User: The target is the CarD-like/TRCF RNAP-interacting domain-containing protein from Candidatus Dependentiae: MFSLNEKVVYPGHGVARIKSLVKKTMAGKETTFYELTFLSKDVTVLVPTSNADSVGIRPLSSDEHIYTIFKLLAEPARRITHYEFTASNWNKRNKEYQNKLRTGSLTDLSEIYRDLRYIATQKELSFGEKNLLQQAEALLIEEVALVRQVSEEKAIEQLRSLCAAHRQKHTPEEFASKTKYIEIP

The starting minibinder is: MSEEEWLELARELKRLIEDSGEEVRAEVIEVGGRRFIVLARKRRDSVLVGLLTPRGRPVIYVFNSPEDLSEEELRRLARELAEDEEARE

Here is the predicted structure of the unmutated complex.
Amino acid sequence: MFSLNEKVVYPGHGVARIKSLVKKTMAGKETTFYELTFLSKDVTVLVPTSNADSVGIRPLSSDEHIYTIFKLLAEPARRITHYEFTASNWNKRNKEYQNKLRTGSLTDLSEIYRDLRYIATQKELSFGEKNLLQQAEALLIEEVALVRQVSEEKAIEQLRSLCAAHRQKHTPEEFASKTKYIEIP
Amino acid sequence: MSEEEWLELARELKRLIEDSGEEVRAEVIEVGGRRFIVLARKRRDSVLVGLLTPRGRPVIYVFNSPEDLSEEELRRLARELAEDEEARE
Repeated sequence: MFSLNEKVVYPGHGVARIKSLVKKTMAGKETTFYELTFLSKDVTVLVPTSNADSVGIRPLSSDEHIYTIFKLLAEPARRITHYEFTASNWNKRNKEYQNKLRTGSLTDLSEIYRDLRYIATQKELSFGEKNLLQQAEALLIEEVALVRQVSEEKAIEQLRSLCAAHRQKHTPEEFASKTKYIEIP
Repeated sequence: MSEEEWLELARELKRLIEDSGEEVRAEVIEVGGRRFIVLARKRRDSVLVGLLTPRGRPVIYVFNSPEDLSEEELRRLARELAEDEEARE
């Protein structure tokens, strides 16, 4: 159960605040709603208190979880083979990423962000890939900035520098070697 | 507020309630002489209903099941939102 003025994460849409508890009678039954207002957009969402868990609403991450995410972002992204850039592999990967965005999991968002930042070192991102990267980054920045009590500018600097250090661990030769495996039938 | 501005806000609400590849149904309803846009998206175990009030305020309701949402209940919610907007004057 969430408290008044508590900041929570609504999956895929960002951080909201519990503005009030609202009671409404519907079909002779009284239902209590969380009234959520988003920090980054002018939208109100009313969610039954009984439905908050199934919607995936969660509290802000702990400082410890943020440090775990920083470690994850500094780790090497999974290896991306040449054939993963095909249209069919993109469709599969895009669906996987969309599913991860819908979970609202900070770990899932970080994996998307890490993967796409790594892919960006290997090629120009497609429009769809750029859009996913921007979505994952915006959600990460908002939560990290709030939890760590820093500006969004500082949060984005931290996130991007972690991935930049990771980029130095991958060379064109290492990527090309994986591509050669794909070419051997 | 102009009709064009109101419709643009409705398109923004539609984008907020949509999920990848899911269709959102939209209706215009009148309650107490005031016009609302209503958007509904069904999920397996819930329904999201977006309303744009006459003053362009977007509100999204999440219901536990389709049975909690009837046309009568929807019109009641819309009337409450309109009355709340007038009371804030």

Where do they meet?

Advisor: Binder strand 4 pairs with a target strand through backbone hydrogen bonds to T44 and L46. Binder helix 1 rests against target K41 and V43, and helix 2 against target K24 and M26. All structures and binding effects here are a model's predictions, presumably reasonable but not measured.

User: With that design as the baseline, is binder variant V59I/V62F favourable for binding?

Advisor: No, it is predicted to be unfavourable. Binder V59 grazes target T44 and L46, while V62 sits against target V47. Phenylalanine may be too bulky there, but the variant has no reliable pose, and neither swap can be singled out.

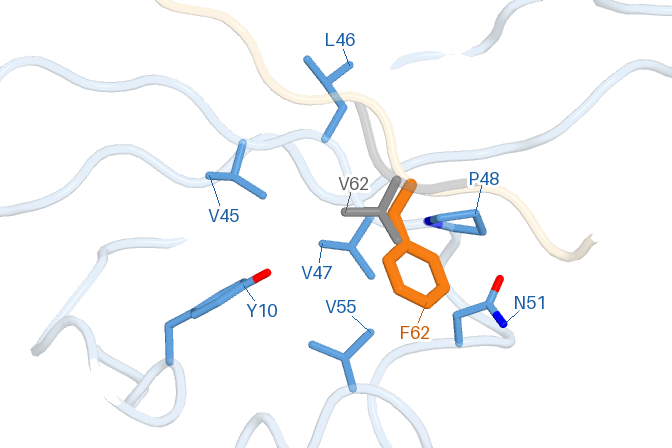
V62F, with the old side chain gray, the new one orange, and target residues including V47 and P48 blue. Each close-up shows one of several predicted models, with close polar atoms joined by dashes; only those that persist from model to model count as bonds in the text.

User: Tell me if P58F/V62F compromises binding.

Advisor: Yes, predicted binding is severely compromised. Binder P58 and V62 normally touch target V43 and V47. Two large rings might obstruct strand pairing, though their placement is uncertain.

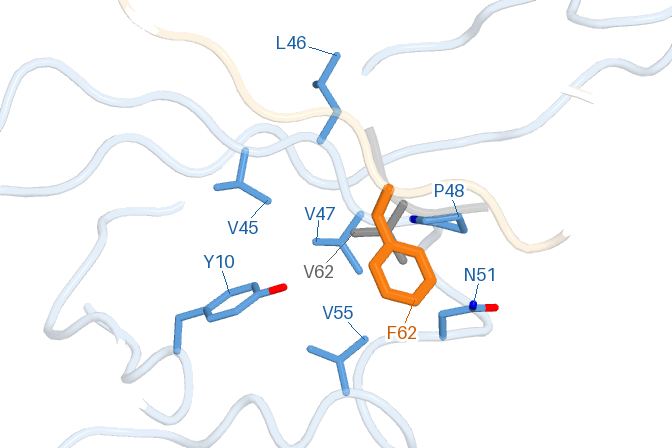
V62F near target V45, L46 and V47.

User: Is E80M expected to enhance or reduce affinity?

Advisor: It is expected to reduce it. Binder E80, on helix 2, forms a salt bridge with target K24. No dependable pose emerges, but neutral methionine cannot replace that charge pairing.

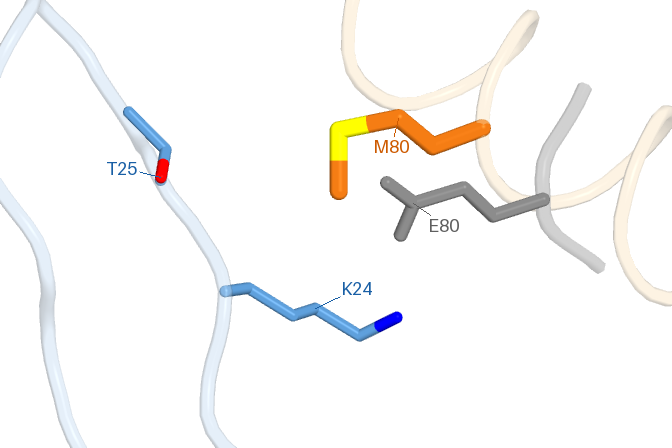
E80M beside target K24 and T25.

User: Could you say whether P58F alone is favourable?

Advisor: It is predicted to be unfavourable, though less so than with V62F. Proline fits against target V43, where a large aromatic ring may not. The new contacts are unclear.

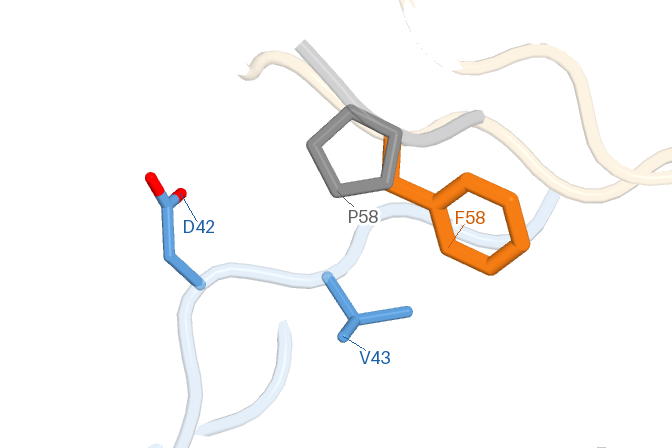
P58F beside target D42 and V43.

User: Does I60V/E80K compromise binding?

Advisor: Yes, modelled binding weakens, leaving the pose uncertain. Valine shortens a side chain that lies against target V43 and V45, while lysine puts a positive charge where target K24 had a negative partner. Either could be responsible.

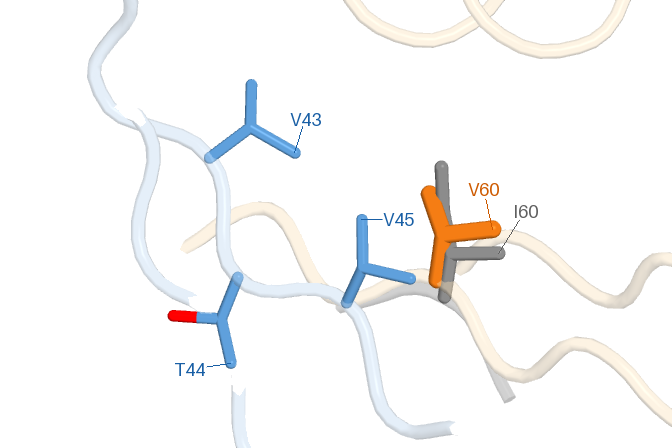
I60V with target V43, T44 and V45.

User: Should V59L raise or lower affinity?

Advisor: It is expected to lower it sharply. Binder V59 only brushes target T44 and L46, and the variant cannot be placed reliably, so contacts don't explain this. Perhaps valine's beta-branched shape supports the strand better.

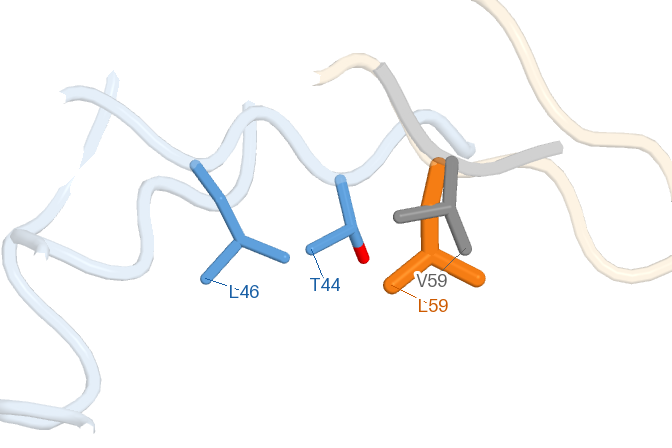
V59L laid onto the baseline's pose, near target T44 and L46.

User: Is V62G a favourable change?

Advisor: No, it is predicted to be highly unfavourable, with no trustworthy pose. Glycine removes the side chain that meets target V47, and its flexibility may loosen the backbone pairing with target L46.

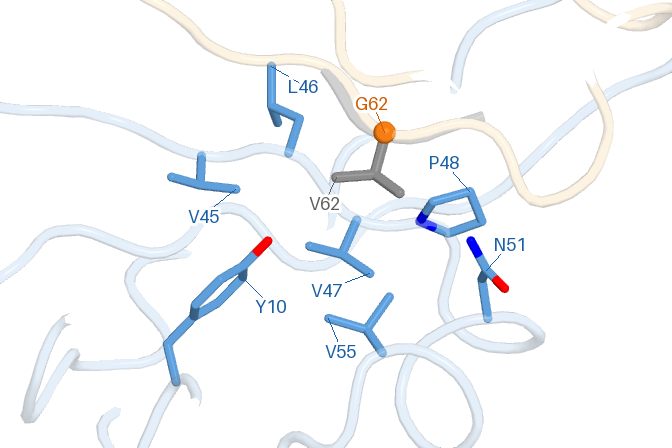
V62G laid onto the baseline's pose, near target L46, V47 and P48.

User: Tell me if L16F compromises binding.

Advisor: It doesn't; predicted binding strengthens greatly. On binder helix 1, leucine touches target K41 and V43. Phenylalanine keeps both, reaches target H13, F38 and V45, and gains a backbone hydrogen bond to H13. The ring seems to fill a largely hydrophobic pocket more completely. This variant becomes the baseline.

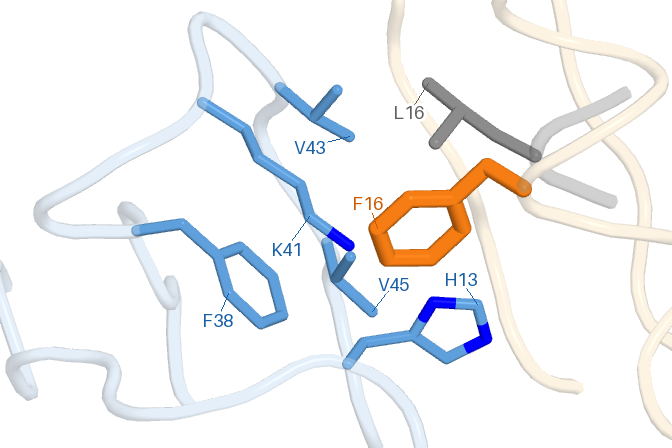
L16F among target H13, F38, K41, V43 and V45.

User: Is F16R/S20V expected to enhance or reduce affinity?

Advisor: It is expected to reduce it greatly. Binder S20, in a loop, hardly meets target R102, whereas F16 is well packed. Putting a charge into that pocket is the likelier cause, but the swaps come together and the pose is unresolved.

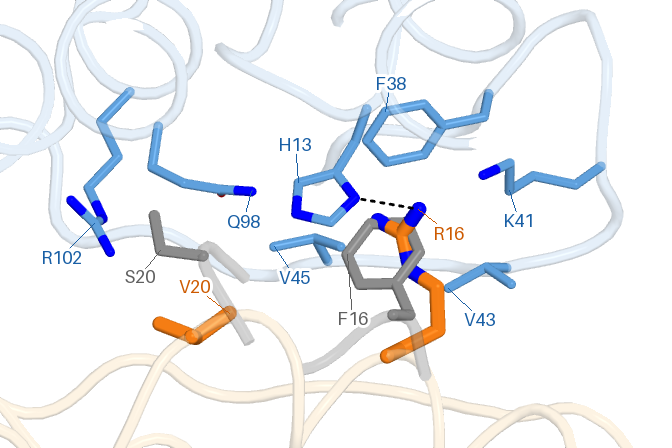
F16R/S20V with target H13, F38, V43, Q98 and R102.

User: Could you say whether F16A/E73D is favourable?

Advisor: It is predicted to be unfavourable. Alanine retains the backbone bond to target H13 but loses the ring's packing. On helix 2, aspartate preserves glutamate's contact with target M26 and hydrogen bond to the A27 backbone. Binder F63 also gains contact with target F33. The emptied pocket probably explains the decline, although F16A isn't isolated.

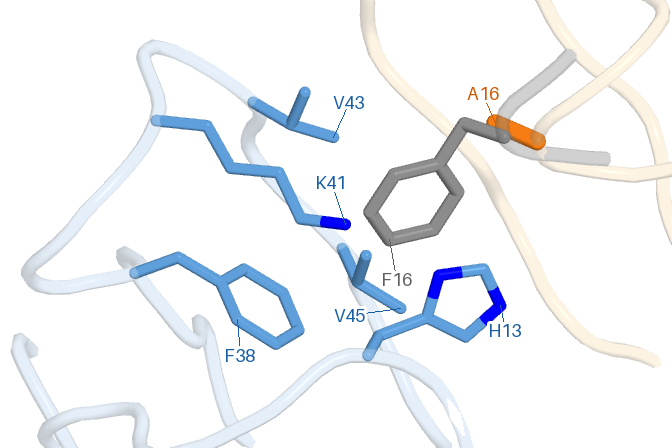
F16A among target H13, F38 and V45.

User: Does R76K compromise binding?

Advisor: No, predicted binding is about the same. Either side chain reaches from helix 2 to hydrogen-bond with the backbone of target T25. Binder V59 gains packing against target T44 without evident benefit. The baseline keeps R76.

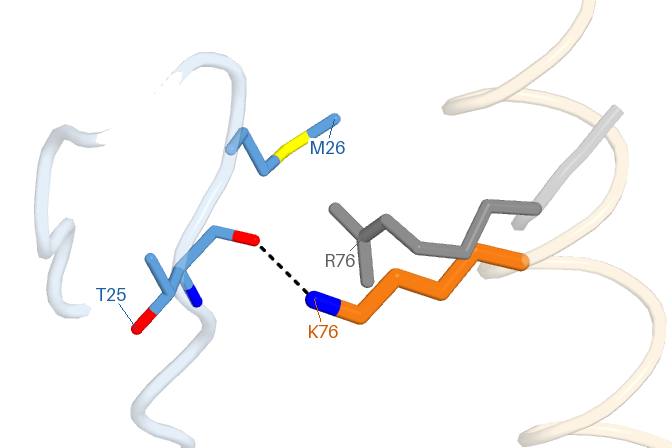
R76K beside target T25 and M26.

User: Should V62I raise or lower affinity?

Advisor: It is expected to raise it. In this baseline, valine touches target V47 and P48. Isoleucine adds target Y10, V45 and V55 while preserving the backbone bond with L46, and binder F63 picks up target F33. The extra carbon plausibly fills hydrophobic space while keeping a shape suited to strands. V62I joins L16F in the baseline.

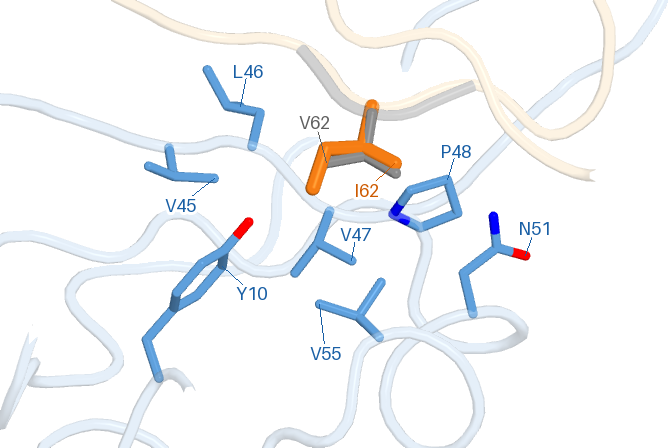
V62I among target Y10, V45, V47, P48 and V55.

User: Is I60P a favourable change?

Advisor: No, it is predicted to be strongly unfavourable. Binder I60 lies against target V43 and V45 and makes backbone bonds with T44 and L46. Proline lacks an amide hydrogen, so it probably disrupts that pairing, though no reliable pose confirms this.

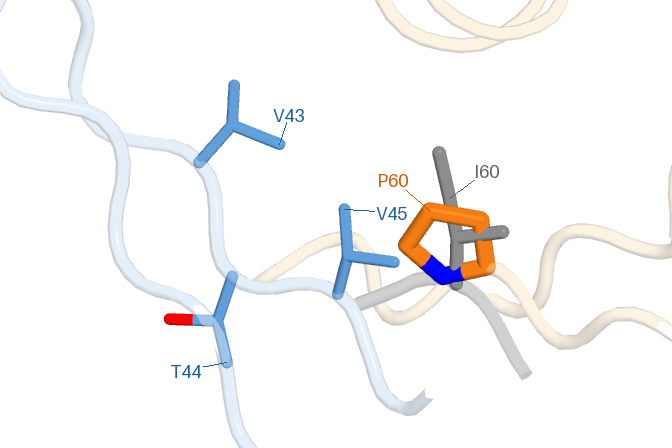
I60P with target V43, T44 and V45.

User: Tell me if P58T compromises binding.

Advisor: No, modelled binding is essentially unchanged. Threonine trades proline's packing against target D42 and V43 for a hydrogen bond to the D42 backbone, and still pairs with T44. The exchange seems even, and the baseline keeps P58.

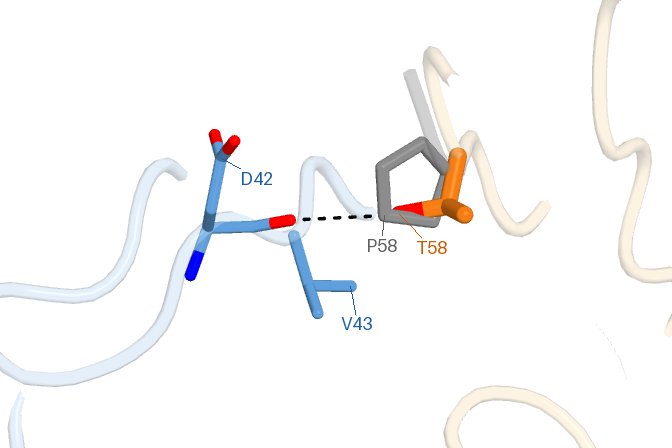
P58T beside target D42 and V43.

User: Is S20E/P58R expected to enhance or reduce affinity?

Advisor: It is expected to enhance it. Glutamate turns serine's glancing contact with target R102 into a salt bridge. Arginine gives up target V43 but forms a salt bridge with D42, bonds to its backbone and stays paired with T44. Binder F16 also reaches target Y10. Both swaps supply complementary charges, so neither gets sole credit, and both enter the baseline.

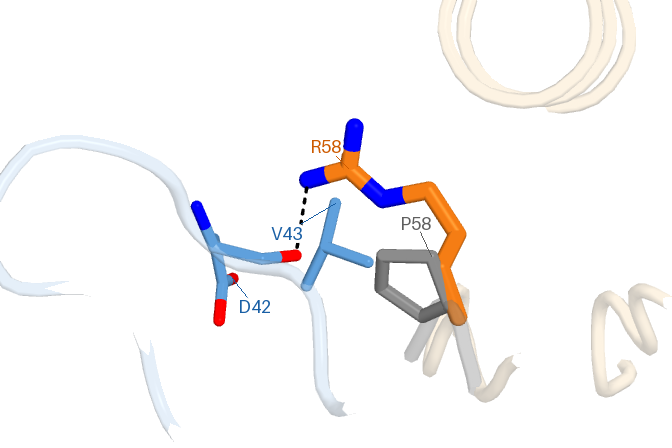
P58R beside target D42 and V43.

User: Could you say whether E73Y is favourable?

Advisor: It is predicted to be neutral. Tyrosine still meets target M26 but loses the hydrogen bond to A27. Binder R58 and Y61 also lose packing against target D42 and K24, respectively. The contacts don't explain why this costs so little. The baseline keeps E73.

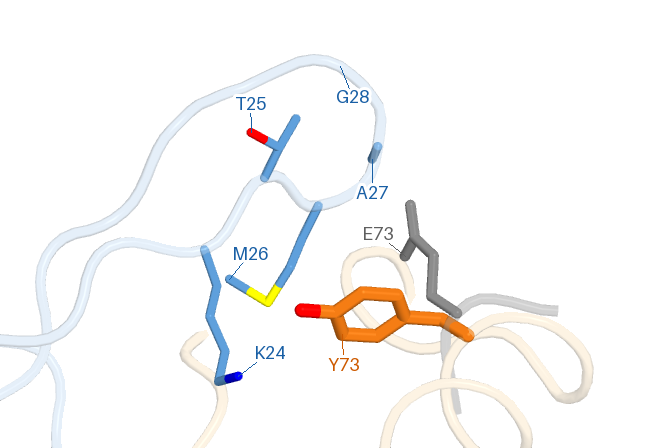
E73Y near target K24, M26 and A27.

User: Which design is best overall?

Advisor: L16F/S20E/P58R/V62I, which has a confidently modelled interface and is predicted to bind far better than the start: MSEEEWLELARELKRFIEDEGEEVRAEVIEVGGRRFIVLARKRRDSVLVGLLTPRGRRVIYIFNSPEDLSEEELRRLARELAEDEEARE

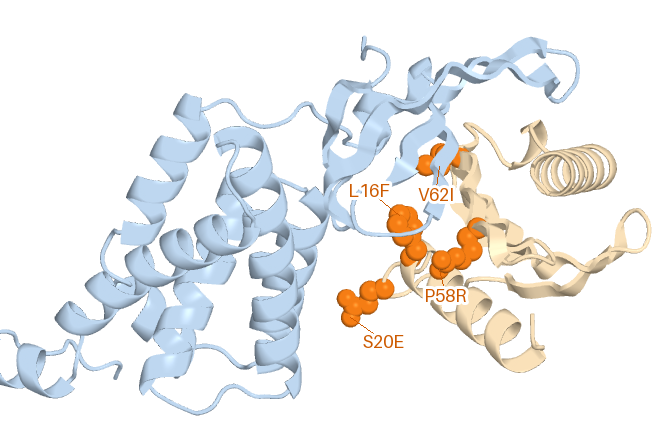
The final complex, with the target pale blue, the binder pale orange, and L16F/S20E/P58R/V62I as orange spheres.

User: What does this target want from a binder?

Advisor: The predictions favour a strand paired with target T44 and L46, carrying beta-branched side chains at binder positions 59, 60 and 62. Isoleucine does best among those tried at 62, and phenylalanine at 16 suits the pocket around target F38, V43 and V45.

Around that core, they favour complementary charges: binder D19 and E20 facing target R102, binder R58 facing target D42, and binder E80 facing target K24. Binder positions 73 and 76 tolerate some change.

They disfavour proline at 60, glycine at 62, leucine at 59, phenylalanine at 58 and losing the acid at 80. Paired swaps also suggest avoiding phenylalanine at 62 and a tiny or charged residue at 16.